Biochemist: The target is a bacterial antibiotic biosynthesis monooxygenase: MGIARQYVLKAAPGRGDELATALRALADRVRAVPGCEGVEILGDLADEHRFVLLERWASMEAHKRSADLLPKDSFAEVMSILGAKPEAANLTPLHSS

The starting minibinder is: MQSLLDFVFFLIMDDDPEEQKKMLRSYLEGGREEIRNASPAEIRQAIWLLTQFLEEVTDEELREVVRELLAELERNQ

Computed backbone of the complex, before any changes:
């Protein structure tokens, strides 16, 4: 069953553009993982430091395997830029039109 | 070799306290070289992120293992 993986990420003050750049590079790597169906990066219109990374996976198992398939240290740069603890959720699509 | 900040990402993003405890114990046993080689900035960022994470952890054993990692990081500042 297909799932969406959502991350909420907030850059340290003044580092919003840097985080956006790091997230684009990460998204390119994630998109290449078997079972990934797409990746979007969304910026918060009310908070220039806040971003949502939304991944689509063919299954929860495909998402779980991605940890072993991504290049080592794929998340280190993003983590170094953050000004808040990252949050994550596993989501199921209920409707799209 | 998994860097300190990459490890912290996967630890925080896992929602299973039993898996998180296993990851932490394994890293404490085998990751000391990565901790010794981490830059001061990496150490400070990891301590800060883990302190924020600890505020949300309710599993008593997980809290204790997180504090063990924090103590190790603080020894390397």

Structural biologist: Every structure and binding effect here is computed, not measured.

Biochemist: What happens to binding with methionine in place of the binder's Phe9?

Structural biologist: It likely goes down. From the first helix, either side chain packs against the target's Tyr7, Phe75 and Met79. A rigid ring probably fits this partly aromatic patch better than a flexible chain.

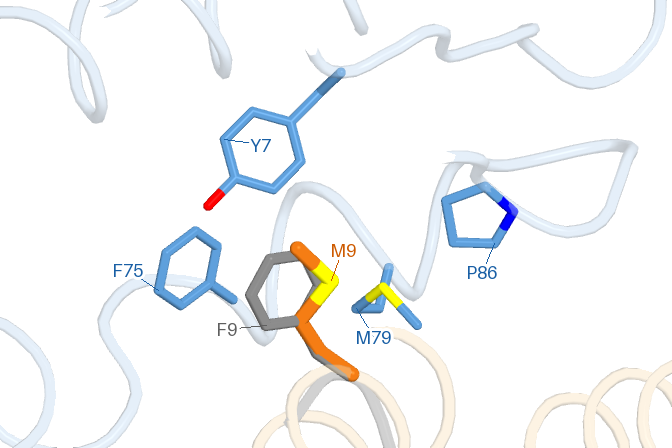
Methionine in place of Phe9 near Tyr7, Phe75 and Met79, with the old side chain gray, the new orange and target residues blue. Dashes in these pictures mark polar contacts in a single prediction; some don't hold up in repeat predictions, and the text doesn't count them.

Biochemist: How does tryptophan in place of Gln45 change affinity?

Structural biologist: It probably lowers it sharply. Glutamine, on the third helix, hydrogen-bonds to the target backbone at Met79 and Leu82. Tryptophan rests against Ser80 and Leu82 without those bonds, and bulk seems a poor substitute.

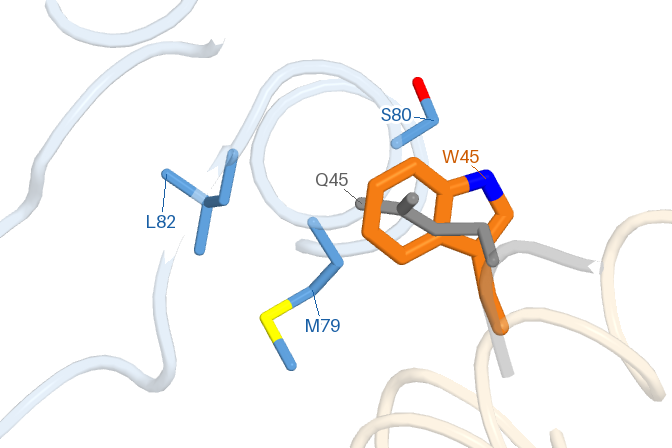
Tryptophan in place of Gln45, near the target's Met79, Ser80 and Leu82.

Biochemist: Glutamine in place of Leu5: tighter, looser or the same?

Structural biologist: Looser, by prediction. Leucine covers the target's Ala76, Met79 and Ser80, while glutamine keeps only Met79. A polar amide presumably suits this largely nonpolar helix face less well.

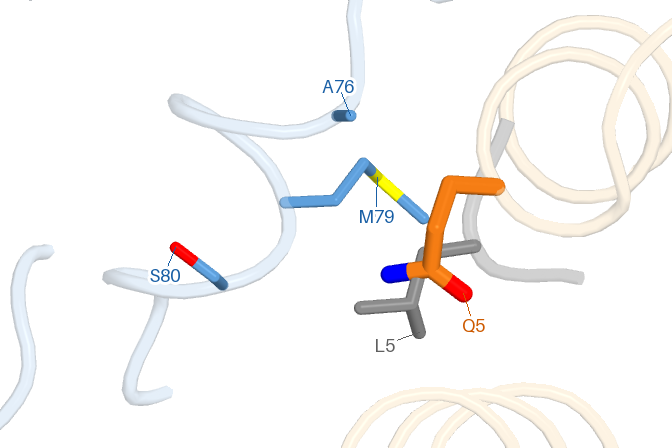
Glutamine in place of Leu5, near the target's Ala76, Met79 and Ser80.

Biochemist: Is alanine in place of Gln2, with isoleucine in place of Phe9, beneficial?

Structural biologist: No, it is predicted to be very detrimental, and the binder cannot be placed reliably. Gln2 only grazes the target's Lys72 and Asp73, so I suspect the loss of Phe9's well-packed ring, though the edits aren't separated.

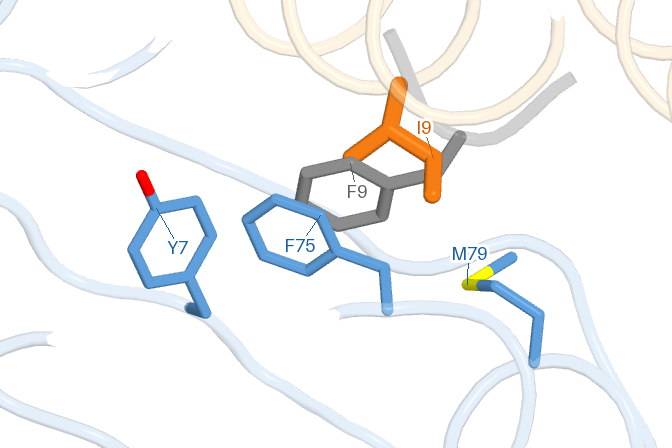
Isoleucine in place of Phe9, with the target's Tyr7, Phe75 and Met79.

Biochemist: Would you keep or drop leucine in place of Phe10?

Structural biologist: Drop it; predicted binding suffers. Phenylalanine spans the target's Ala67 and Phe75. The shorter leucine keeps only Phe75, suggesting that the ring's reach matters.

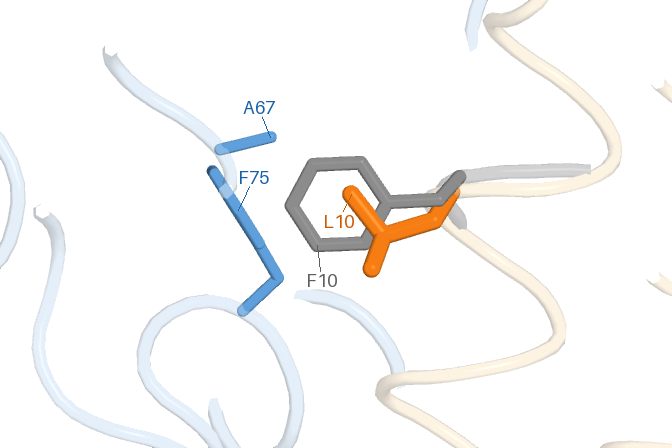
Leucine in place of Phe10, near the target's Ala67 and Phe75.

Biochemist: Does isoleucine in place of Phe9, with threonine in place of Trp48, improve or spoil binding?

Structural biologist: It is predicted to spoil it badly, leaving no trustworthy bound arrangement. The edits remove the rings lying against the target's Tyr7, Phe75 and Met79, and against Gly83 and Ala84. Both variants with Ile9 fare this way, implicating it without isolating it.

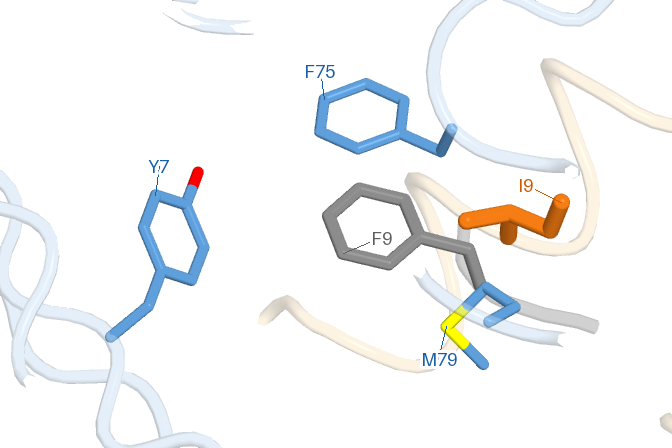
Isoleucine in place of Phe9, beside the target's Tyr7, Phe75 and Met79.

Biochemist: What happens with phenylalanine in place of Leu49?

Structural biologist: Binding likely falls steeply. Leucine, on the third helix, only brushes the target, whereas the ring presses on its Met79, Leu82, Lys85 and Pro86. Meanwhile, the binder's Leu5 and Val8 lose contacts, so the extra bulk may displace the first helix.

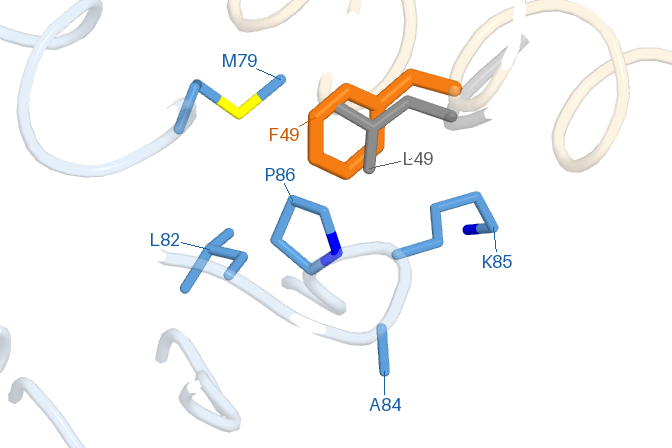
Phenylalanine in place of Leu49, near the target's Met79, Leu82, Lys85 and Pro86.

Biochemist: How does tyrosine in place of Phe53 change affinity?

Structural biologist: It probably leaves it unchanged. Tyrosine packs against the target's Lys85, which phenylalanine hardly reaches, but the binder's Gln52 loses that same contact, perhaps cancelling the gain. The starting design remains the incumbent.

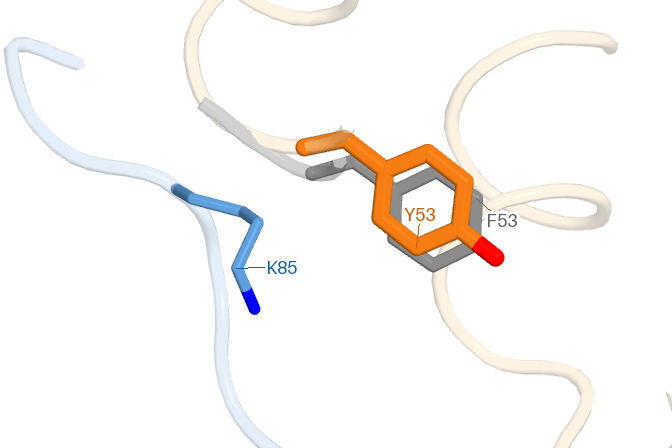
Tyrosine in place of Phe53, near the target's Lys85.

Biochemist: What is your verdict on proline in place of Leu49?

Structural biologist: Much looser, as modelled. Proline packs against the target's Met79, which leucine only skims, but the binder's Gln45 loses its hydrogen bond there. Lacking a backbone amide hydrogen, proline may distort the third helix.

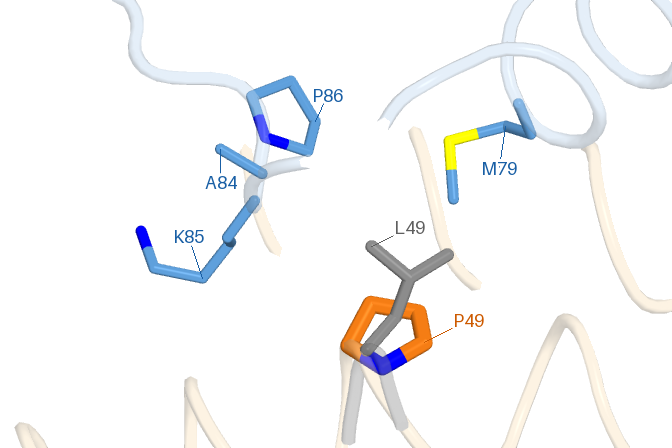
Proline in place of Leu49, near the target's Met79, Ala84, Lys85 and Pro86.

Biochemist: Is methionine in place of Val8 beneficial?

Structural biologist: Yes, it is predicted to help, and this variant becomes the incumbent. Methionine actually touches the target's Met79 less than valine does, while the binder's Ile12 gains contact with the target's Pro86. The contacts don't clearly explain the gain, though methionine generally suits helices better than valine.

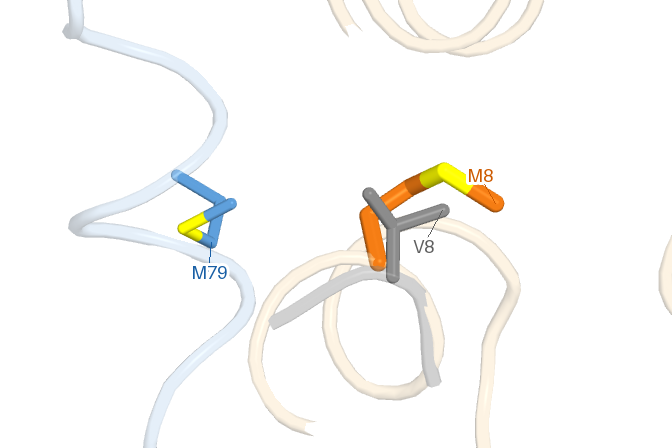
Methionine in place of Val8, near the target's Met79.

Biochemist: Would you keep or drop serine in place of Asp6?

Structural biologist: Drop it; computed binding suffers. Serine removes a negative charge beside the target's Asp73, keeps the hydrogen bond to Phe75's backbone and adds another to Lys72's. That sounds favorable, and although the binder's Ser3 loses its backbone bond with Asp73, the cause is unclear.

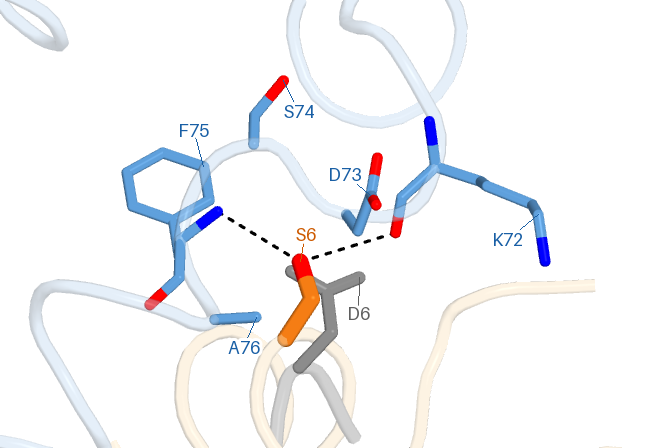
Serine in place of Asp6, near the target's Lys72, Asp73 and Phe75.

Biochemist: Does threonine in place of Met13 improve or spoil binding?

Structural biologist: It is expected to improve it, giving a new incumbent that also carries Met8. Threonine retains contact with the target's Tyr7, Pro86 and Ala88, gives up Glu87, and restores a backbone hydrogen bond with Arg5 seen in the starting design. A shorter side chain may seat the helix more comfortably.

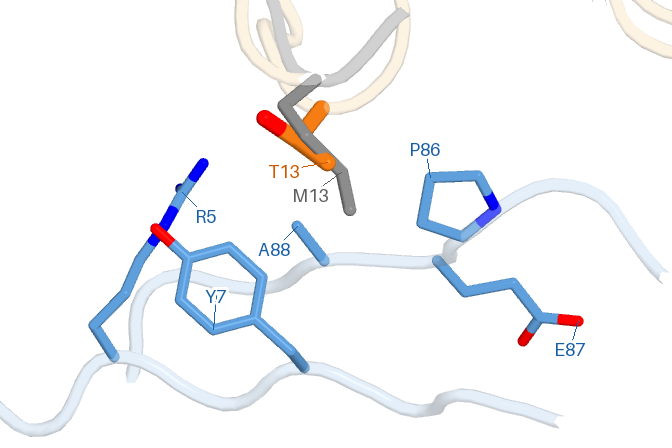
Threonine in place of Met13, near the target's Arg5, Tyr7, Pro86 and Ala88.

Biochemist: What happens with aspartate in place of Glu56?

Structural biologist: Binding likely stays put, so Glu56 remains. Either acid packs against the target's Lys85 and forms a salt bridge with it, presumably because the flexible lysine accommodates both lengths.

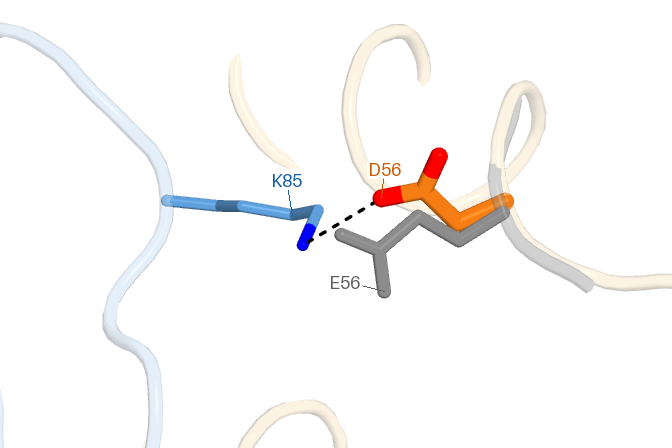
Aspartate in place of Glu56, near the target's Lys85.

Biochemist: How does alanine in place of both Met8 and Thr13 change affinity?

Structural biologist: Probably very little, so the incumbent stands. Position 8 still only grazes the target's Met79. Ala13 keeps the backbone bond with the target's Arg5 but loses Tyr7, Pro86 and Ala88. The binder's Phe9 now reaches Pro86, which may compensate.

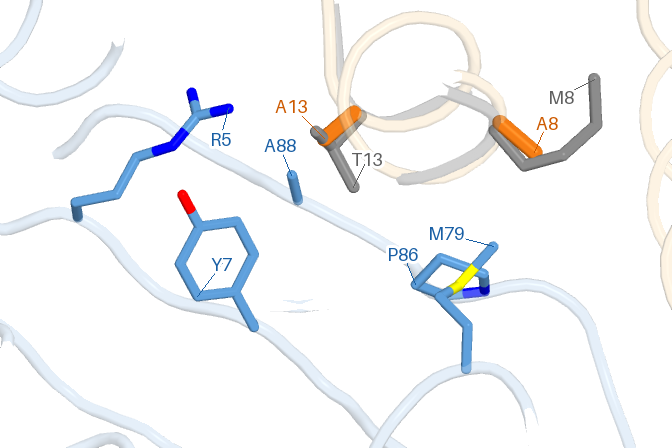
Alanine in place of Met8 and Thr13, near the target's Arg5, Tyr7, Met79 and Pro86.

Biochemist: Glutamate in place of Ser3, with threonine in place of Leu5: tighter, looser or the same?

Structural biologist: Far looser, by prediction. Ser3, in the opening loop, hydrogen-bonds with the target's Asp73; glutamate loses that bonding and brings a like charge close. Threonine keeps the target's Ala76 but loses leucine's hold on Met79 and Ser80. Either edit could be responsible.

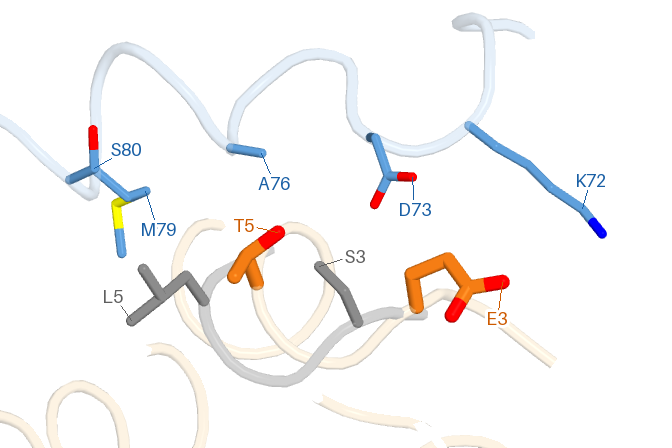
Glutamate in place of Ser3 and threonine in place of Leu5, near the target's Asp73, Ala76, Met79 and Ser80.

Biochemist: Is serine in place of Asp6, with phenylalanine in place of Trp48, beneficial?

Structural biologist: Yes, predicted binding improves, making this the incumbent. Ser6 removes the like charge near the target's Asp73, keeps the bond to Phe75's backbone and touches Ala76, while the binder's Gln2 gains a bond to Asp73's backbone. Phe48 keeps the target's Gly83 but gives up Ala84. Serine alone fares worse before Thr13 is present, so the gain may depend on Phe48, Thr13 or the combination.

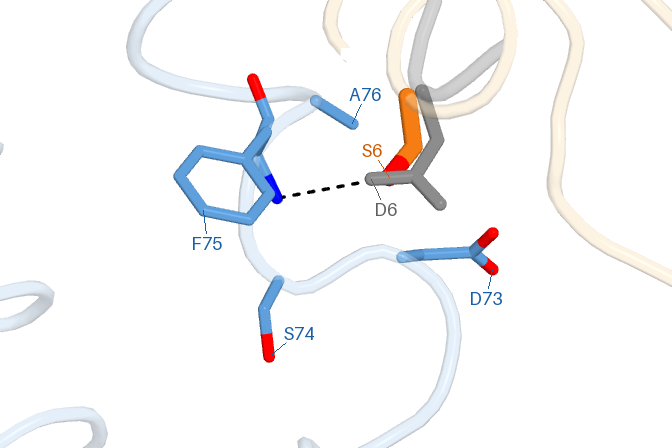
Serine in place of Asp6, near the target's Asp73, Phe75 and Ala76.

Biochemist: Which design is best overall?

Structural biologist: That one, carrying Ser6, Met8, Thr13 and Phe48. It is predicted to bind far better than the start, with a confidently modelled interface. Its sequence is: MQSLLSFMFFLITDDDPEEQKKMLRSYLEGGREEIRNASPAEIRQAIFLLTQFLEEVTDEELREVVRELLAELERNQ

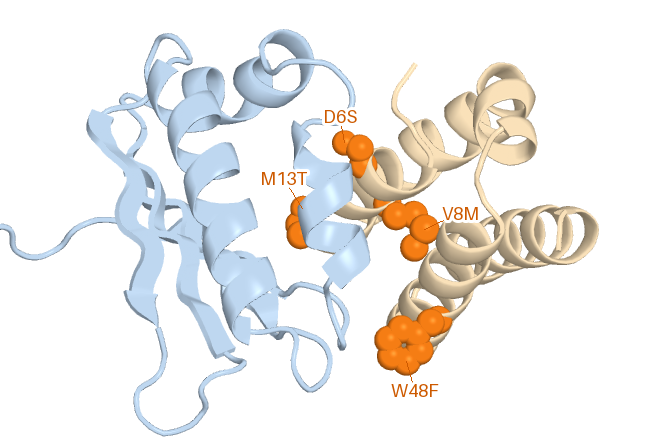
The final complex, with the target pale blue, the binder pale orange and side chains that differ from the start as orange spheres.

Biochemist: So what does this target want from a binder?

Structural biologist: The predictions favor a nonpolar face on the first helix: Leu5 against the target's Met79 and Ser80, and aromatic Phe9 and Phe10 over the patch around its Phe75. Methionine is preferred to valine at position 8, and threonine to methionine at 13, though alanine at both together is tolerated.

On the third helix, they favor Gln45's amide for bonding to the target's backbone, leucine at 49, and either acid at 56 facing the target's Lys85. Near the target's Asp73, they favor Ser3 as a hydrogen-bonding partner, with Ser6 supported only alongside Phe48 and Thr13.

They argue against losing the rings at 9 or 10, polar residues at 5, tryptophan at 45, phenylalanine or proline at 49, and possibly an acid at 3.